# Side-chain swaps in an antibody Fv against a Parascardovia denticolens oxidoreductase

Target, from the short-chain dehydrogenase/reductase family (possibly one domain): MTKVAIVTGGAQGIGEGISRQLAEDGFAVAVADINKEQADKVAAEIGGKGYYVNVASHEDVKKLVADVVADHGRLDVMVNNAGIRRIEPFLEMTDKGLGRHRGHQHQRRLLRDV

Starting Fv: VH: QVQLQESGPGLVAPSQSLSITCTVSGFSLTYYGVNWVRQPPGKGLEWLGMISRGGETGYNSALKSRLSISKDNSKSQVFLKMNSLHTDDTARYYCARQHWTYVDYWGQGTTLTVSS VL: DIVLTQSPASLSASVGETVTITCRASGNINNLLAWYQQKQGKSPQLLVYSASRLQDGVPSRFSGSGSGTQYSLKINSLQPEDFGSYYCQHLTDDTSTFGGGTKLEIK

Structure prediction before any mutation:
Amino acid sequence: MTKVAIVTGGAQGIGEGISRQLAEDGFAVAVADINKEQADKVAAEIGGKGYYVNVASHEDVKKLVADVVADHGRLDVMVNNAGIRRIEPFLEMTDKGLGRHRGHQHQRRLLRDV
Amino acid sequence: QVQLQESGPGLVAPSQSLSITCTVSGFSLTYYGVNWVRQPPGKGLEWLGMISRGGETGYNSALKSRLSISKDNSKSQVFLKMNSLHTDDTARYYCARQHWTYVDYWGQGTTLTVSS
Amino acid sequence: DIVLTQSPASLSASVGETVTITCRASGNINNLLAWYQQKQGKSPQLLVYSASRLQDGVPSRFSGSGSGTQYSLKINSLQPEDFGSYYCQHLTDDTSTFGGGTKLEIK
């Protein structure tokens, strides 16, 4: 059962490192970044999938989550690591799944304020 | 460039075993799974089984007792073994790269004929 | 065990026509369904994944739809290169099945 993680800001800097480490740990990684081209490049190297996101846009983040769940059927972890003016002081792993085969899944999401 | 290449014996007698090797390039088996699929002449696609990026296997329930899938990540190779061959096992055998919940690249396939 | 029932088994159509191929699952598969095209003598090629997501490089005249147990592949304005066989597939982390296929022939 492959767990799915989103990493925002995942195509660069610390976020790229998190994306690569989660993939090494066995996650299917949604590499999410404002730079879609770089997200696709990093994702291709680690068996993940690239997504555009502007984390300052609540609607973009909602769409990102919906698209990842549609593409894989579950979401287990969301890492909010995008570089914006308002930085979360920590990253917290959450389980999120919308598949019918995950009876004990909890839906939890960390969103950054803009 | 993502590539998969099947290599097998071509012709095998009934009751013998089949071994086919899938050699991959352009991607790492540490990040992608591989599926095995066969197609008898003039017929449809039949899923045989898979090996995940983490090495877990799944098999077609009707064939499970005769199948074994393994891999060697360092050699970029995935192996299919099928025991107790019948003439009904005559088919083209494919390996295909699994990305999330679908396969996206296929090998050219290799033909197996099971005949006396 | 999920069973995919694909229909029709064969179909004749002319260039320029629109056709629809269906795939019915024996239980809810949560849109985990892909469509493949196989031209005679060639390996299958991915057209659609996750029921409705078009693979990069696939012409927009192809579209997938459906949910739950009922899924369809629609081909608008058939071109000569679209004739061949089509398969649906359900695939999870440890199991898969294919539909029986649909042979699409030129009229």

The target site comprised helical residues Ala23–Glu24, Ala44–Ile46 and Val68–His72, strand residues Ala28–Ala30, Lys49 and Tyr51, and adjoining loops including Met1–Thr2. Numbering was sequential along each chain. All structures were modeled, and all binding outcomes were predictions drawn from those models. Each variant was built on and compared with the incumbent, the best design so far.

## Heavy-chain p.Tyr31Phe and light-chain p.Arg53Tyr

Heavy-chain Tyr31 (CDR-H1) lay against target Ala23, Glu45 and Ile46, while light-chain Arg53 (CDR-L2) formed salt bridges with target Asp67 and Asp71. Swapping both lowered predicted affinity. No reliable pose emerged; losing the positive charge may have contributed, but neither swap was isolated.

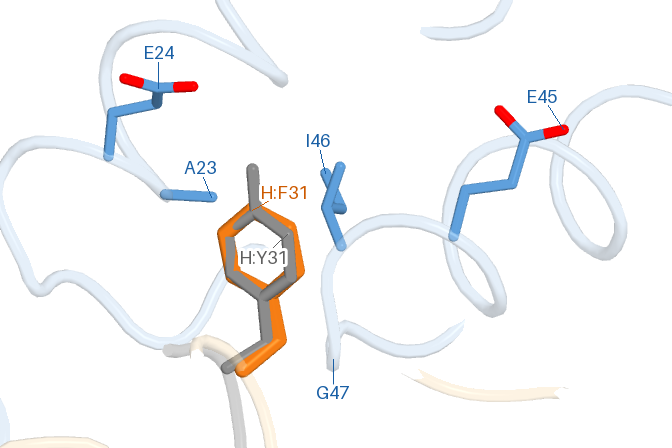
Heavy-chain p.Tyr31Phe, with the old side chain gray, the new one orange, and target residues including Ala23, Glu45 and Ile46 blue. Only one of the repeated predictions is pictured each time, with dashes for its possible hydrogen bonds; the description keeps to bonds found in a majority of the models.

## Heavy-chain p.Arg53Leu

Heavy-chain Arg53 (CDR-H2) hydrogen-bonded to the backbone of target Ala23 and Phe27. With leucine, predicted affinity was essentially unchanged, and the incumbent stayed. Leu53 rested on target Gly26 and heavy-chain Tyr31 gained a hydrogen bond to target Glu24, perhaps offsetting the lost bonds.

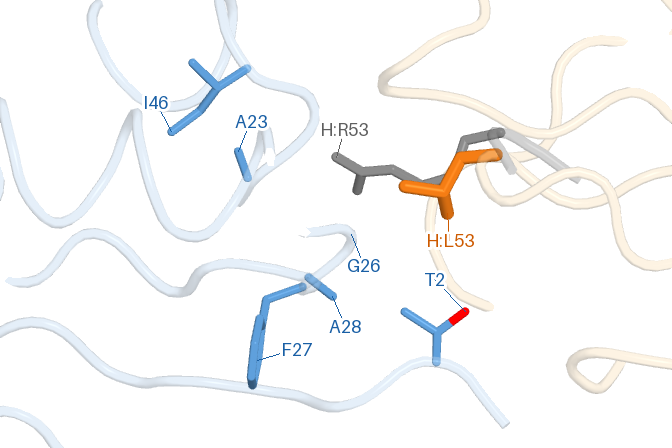
Heavy-chain p.Arg53Leu near target Ala23, Gly26 and Phe27.

## Heavy-chain p.Tyr32Asn

Heavy-chain Tyr32 (CDR-H1) covered target Gly47 and hydrogen-bonded to the Ala44 backbone. The calculation strongly disfavored asparagine. The complex could not be placed with confidence; the shorter side chain probably lacked the ring's reach and flat surface.

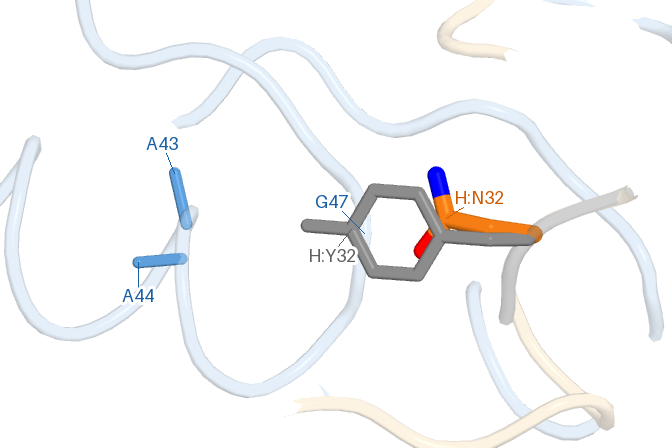
Heavy-chain p.Tyr32Asn near target Ala44 and Gly47.

## Heavy-chain p.Thr30Ser and light-chain p.Asn30Tyr

Neither original residue, in CDR-H1 and CDR-L1 respectively, touched the target consistently. The variant was less likely to bind, by the model. The replacements made no steady contact either, and although light-chain Asp93 lost its packing against target Thr2, the contacts offered no clear explanation.

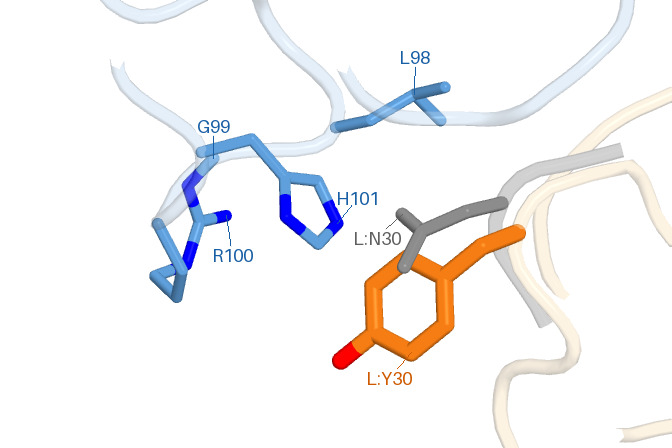
Light-chain p.Asn30Tyr with target Leu98 through His101.

## Light-chain p.Ser50Thr

Light-chain Ser50 (CDR-L2) hydrogen-bonded to the backbone of target Asp71. The calculation was indifferent to threonine, so serine remained. Thr50 kept the bond and added packing against Asp71, apparently to little effect.

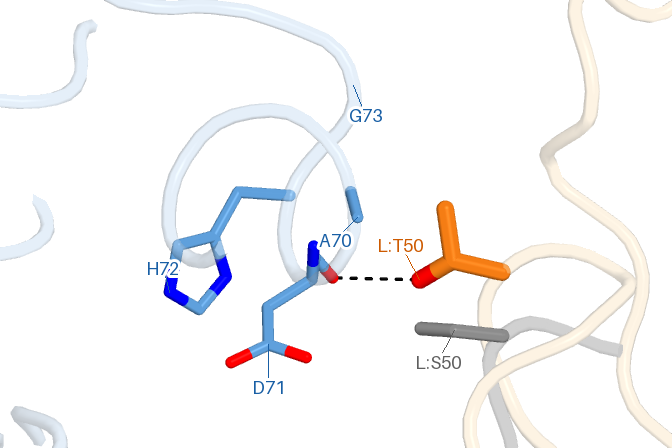
Light-chain p.Ser50Thr near target Ala70 and Asp71.

## Heavy-chain p.Tyr31Arg

Arginine replaced the ring lying against target Ala23, Glu45 and Ile46. Predicted affinity was much lower. No dependable pose was found, suggesting that a flexible positive side chain could not substitute for ring packing, despite the nearby glutamates.

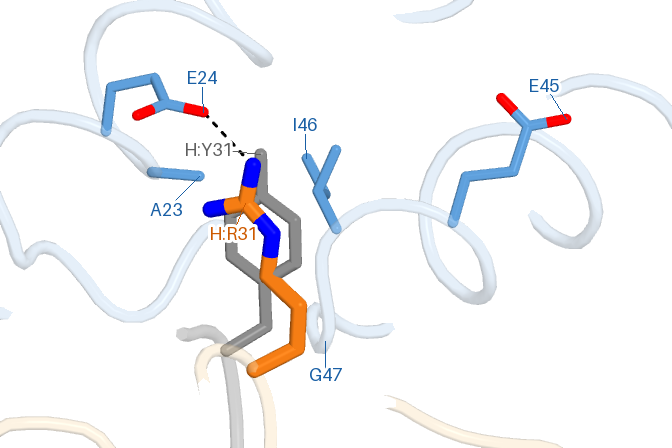
Heavy-chain p.Tyr31Arg near target Ala23, Glu24, Glu45 and Ile46.

## Heavy-chain p.Tyr31Phe and p.Thr101Leu

Heavy-chain Tyr31 contacted target Ala23, Glu45 and Ile46, whereas Thr101 (CDR-H3) only grazed target Asp71 and His72. The calculation favored this pair, which became the incumbent. Phe31 packed against Ala23, Glu24 and Ile46, and Leu101 against His72, although light-chain Ser50 lost its hydrogen bond. Added nonpolar contact plausibly helped, but the swaps' contributions were not separated.

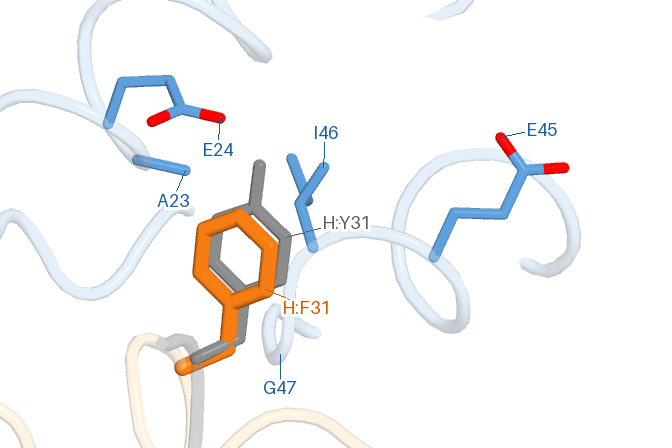
Heavy-chain p.Tyr31Phe near target Ala23, Glu24 and Ile46.

## Heavy-chain p.Trp100Gln

Heavy-chain Trp100 (CDR-H3) spanned target Ala28–Ala30, Gly48, Lys49, Asp71 and His72 and hydrogen-bonded to the Gly47 backbone. By the model, the glutamine variant was far less likely to bind. Gln100 reached only His72, through packing and a hydrogen bond, presumably leaving the indole's broad footprint unfilled.

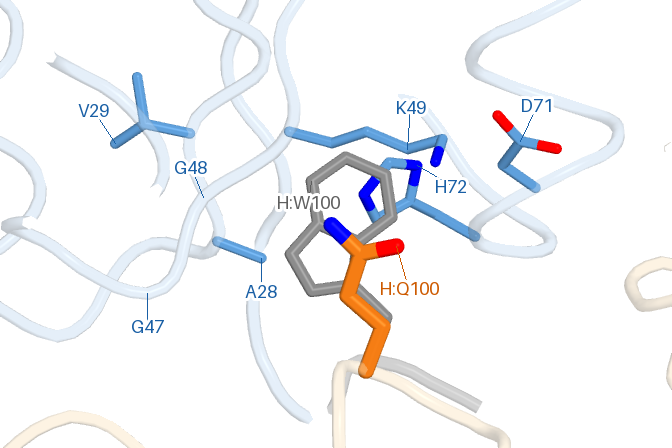
Heavy-chain p.Trp100Gln among target Ala28, Val29, Lys49 and His72.

## Light-chain p.Arg53Lys

Light-chain Arg53 formed salt bridges with target Asp67 and Asp71 and packed against the latter. Lysine raised predicted affinity and was carried forward. Lys53 retained only the Asp71 interactions, while heavy-chain Phe31 gained contact with target Glu45. Pairing with Asp71 seemed sufficient, though the contacts did not fully explain the gain.

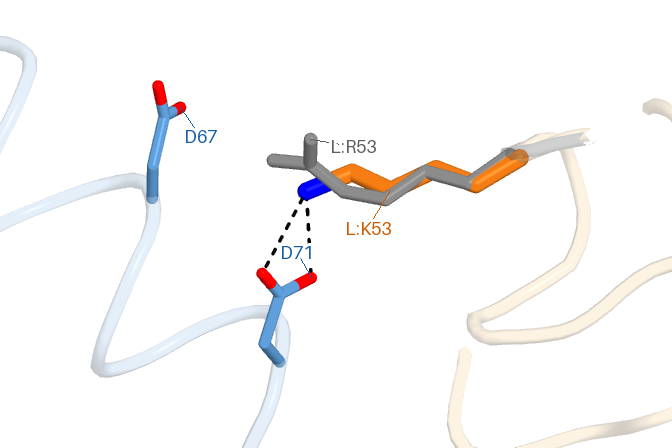
Light-chain p.Arg53Lys near target Asp67 and Asp71.

## Heavy-chain p.Leu101Ile

Heavy-chain Leu101 rested against target His72. Its isomer was strongly disfavored by the calculation. Ile101 contacted target Asp71 instead, heavy-chain Trp100 lost Asp71, and heavy-chain Tyr102 lost its hydrogen bond to target Lys49. Branching close to the backbone, as in the original threonine, may have suited this loop poorly.

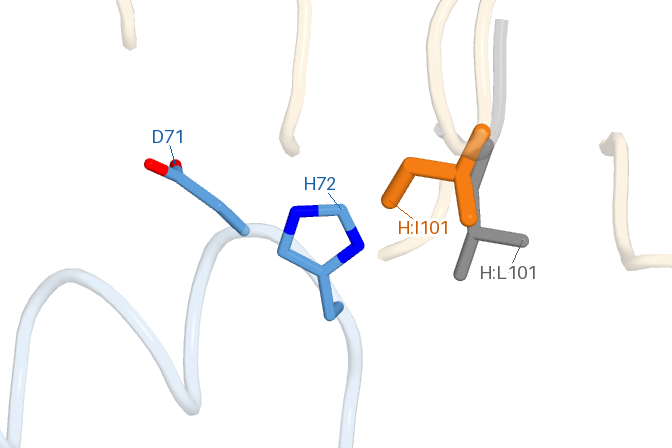
Heavy-chain p.Leu101Ile near target Asp71 and His72.

## Heavy-chain p.Phe31Tyr and p.Arg53Lys

Heavy-chain Phe31 touched target Ala23, Glu24, Glu45 and Ile46; heavy-chain Arg53 touched target Gly26 and bonded to the Ala23 and Phe27 backbone. Predicted affinity was lower for the double swap. Tyr31 kept the same partners, while Lys53 lost the Ala23 bond. Because leucine had been tolerated at position 53, that loss was not a sufficient explanation, and the restored hydroxyl may have mattered.

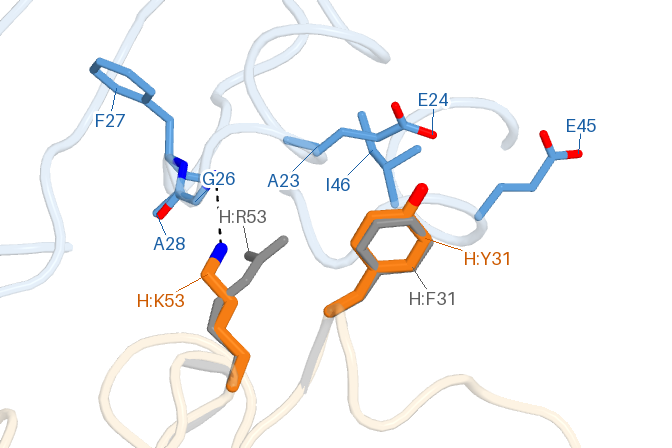
Heavy-chain p.Phe31Tyr and p.Arg53Lys near target Ala23, Phe27 and Ile46, with the old binder superimposed on the new pose.

## Heavy-chain p.Arg53Tyr and light-chain p.Asp93Val

Heavy-chain Arg53 engaged target Ala23, Gly26 and Phe27, and light-chain Asp93 (CDR-L3) lay against target Met1. This variant was much less likely to bind, by the model. Its pose was uncertain; a rigid ring may have crowded the target loop, but valine could equally have been responsible.

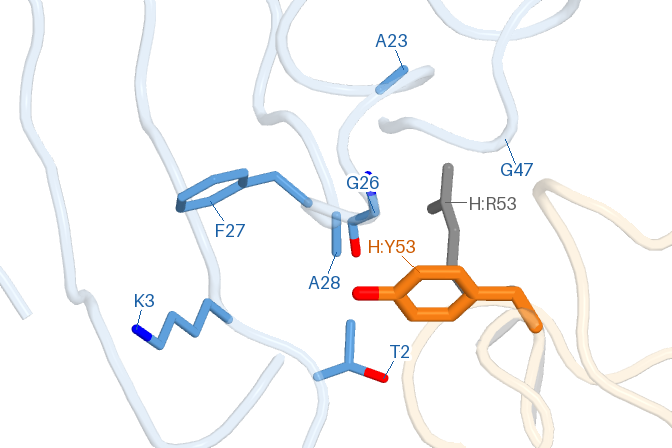
Heavy-chain p.Arg53Tyr near target Ala23, Gly26 and Phe27, with the variant superimposed on the earlier pose.

## Light-chain p.Leu32Phe

Light-chain Leu32 (CDR-L1) made marginal contact with target Ala70 and Asp71. Phenylalanine was favored by the calculation and joined the incumbent. Its ring packed against target His72 and Gly73, probably covering a helix end that leucine had left exposed.

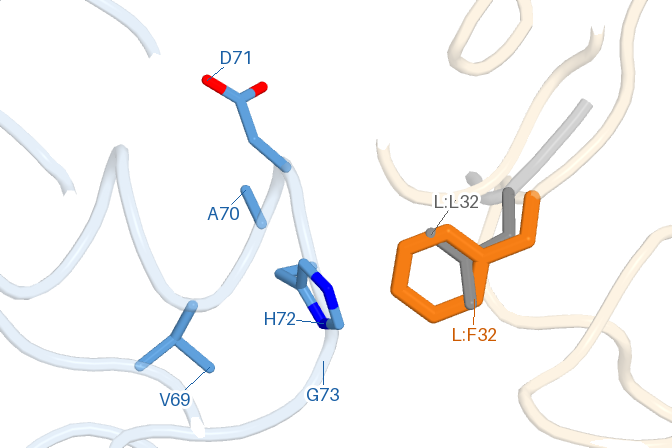
Light-chain p.Leu32Phe near target His72 and Gly73.

## Heavy-chain p.Phe31Leu

Heavy-chain Phe31 bridged target Ala23, Glu24, Glu45 and Ile46. With leucine, predicted affinity fell sharply. Leu31 retained only Ile46, suggesting that spanning both helices required an aromatic ring and that hydrophobicity alone was insufficient.

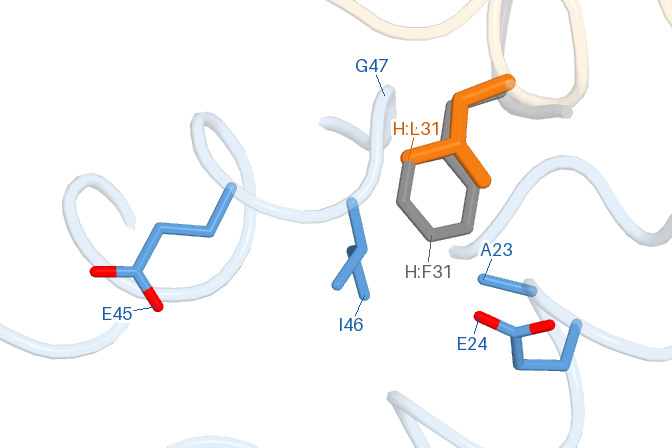
Heavy-chain p.Phe31Leu near target Ala23, Glu24, Glu45 and Ile46.

## Heavy-chain p.Ser52His

Heavy-chain Ser52 (CDR-H2) scarcely reached target Thr2. The calculation disfavored histidine. His52 hydrogen-bonded to Thr2, but heavy-chain Arg53 and Tyr102 lost packing against target Gly26 and Lys49, respectively. The added bulk may have shifted the interface at a cost exceeding the gains.

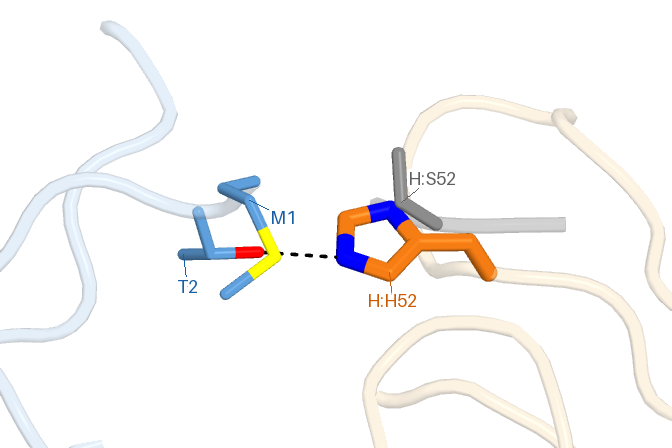
Heavy-chain p.Ser52His near target Met1 and Thr2.

## Heavy-chain p.Tyr102Glu

Heavy-chain Tyr102 (CDR-H3) packed against and hydrogen-bonded to target Lys49. The glutamate variant was more likely to bind, by the model, and became the incumbent. Glu102 formed a salt bridge with Lys49, while heavy-chain Arg53, His99 and Trp100 gained contact with target Thr2, Gly47 and Val29, respectively. Charge complementarity was the likely cause.

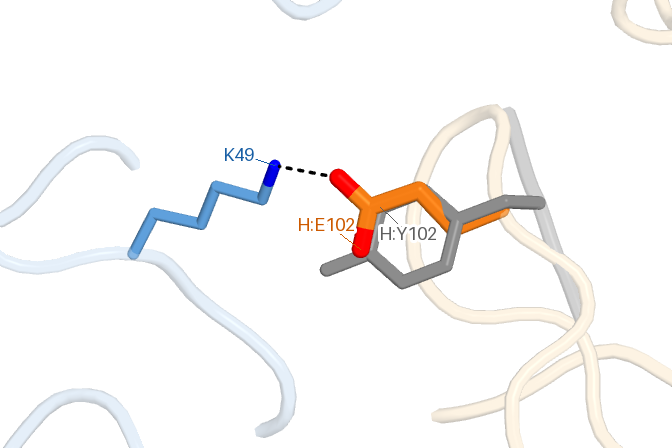
Heavy-chain p.Tyr102Glu beside target Lys49.

## Light-chain p.Ser50Thr and p.Asp93Gln

Light-chain Ser50 now only brushed target Ala70, and Asp93 rested on target Met1. Predicted affinity stayed about level, and neither swap was kept. Thr50 remained peripheral, while Gln93 contacted target Met1, Thr2 and His72 and bonded to the Thr2 backbone. Heavy-chain Arg53 lost contact with target Gly26, possibly canceling any benefit.

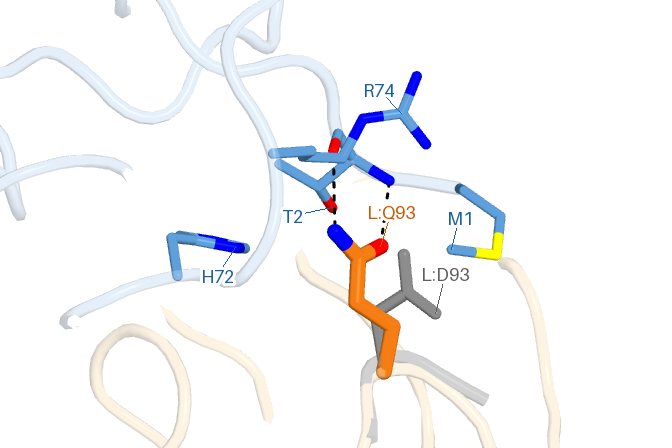
Light-chain p.Asp93Gln near target Met1, Thr2 and His72.

## The resulting design

The best design carried heavy-chain p.Tyr31Phe, p.Thr101Leu and p.Tyr102Glu with light-chain p.Leu32Phe and p.Arg53Lys. Its predicted affinity was far higher than that of the starting Fv, and its interface was modeled confidently.

Final Fv: VH: QVQLQESGPGLVAPSQSLSITCTVSGFSLTFYGVNWVRQPPGKGLEWLGMISRGGETGYNSALKSRLSISKDNSKSQVFLKMNSLHTDDTARYYCARQHWLEVDYWGQGTTLTVSS VL: DIVLTQSPASLSASVGETVTITCRASGNINNFLAWYQQKQGKSPQLLVYSASKLQDGVPSRFSGSGSGTQYSLKINSLQPEDFGSYYCQHLTDDTSTFGGGTKLEIK

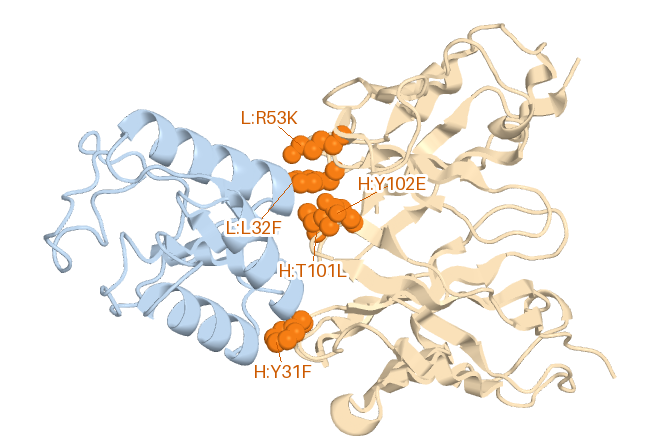
The final complex, with the target pale blue, the binder pale orange and side chains that differ from the start as orange spheres.

## What the predictions favored

The predictions favored an aromatic core: heavy-chain Trp100 across target Ala28–Ala30, Lys49 and His72, heavy-chain Phe31 between the Ala23 and Ile46 helices, and heavy-chain Tyr32 over Gly47. Target His72 was best flanked by heavy-chain Leu101 and light-chain Phe32. Complementary charges completed the interface, with heavy-chain Glu102 facing target Lys49 and light-chain Lys53 facing target Asp71. Heavy-chain Arg53 supplied backbone hydrogen bonds, although leucine was tolerated there.

The calculations argued against nonaromatic replacements at heavy-chain 31, 32 and 100, isoleucine at heavy-chain 101 and histidine at heavy-chain 52. Tyrosine at position 53 of either chain was disfavored, though tested only alongside other swaps. Extra peripheral contacts from light-chain 50 and 93 brought no predicted advantage.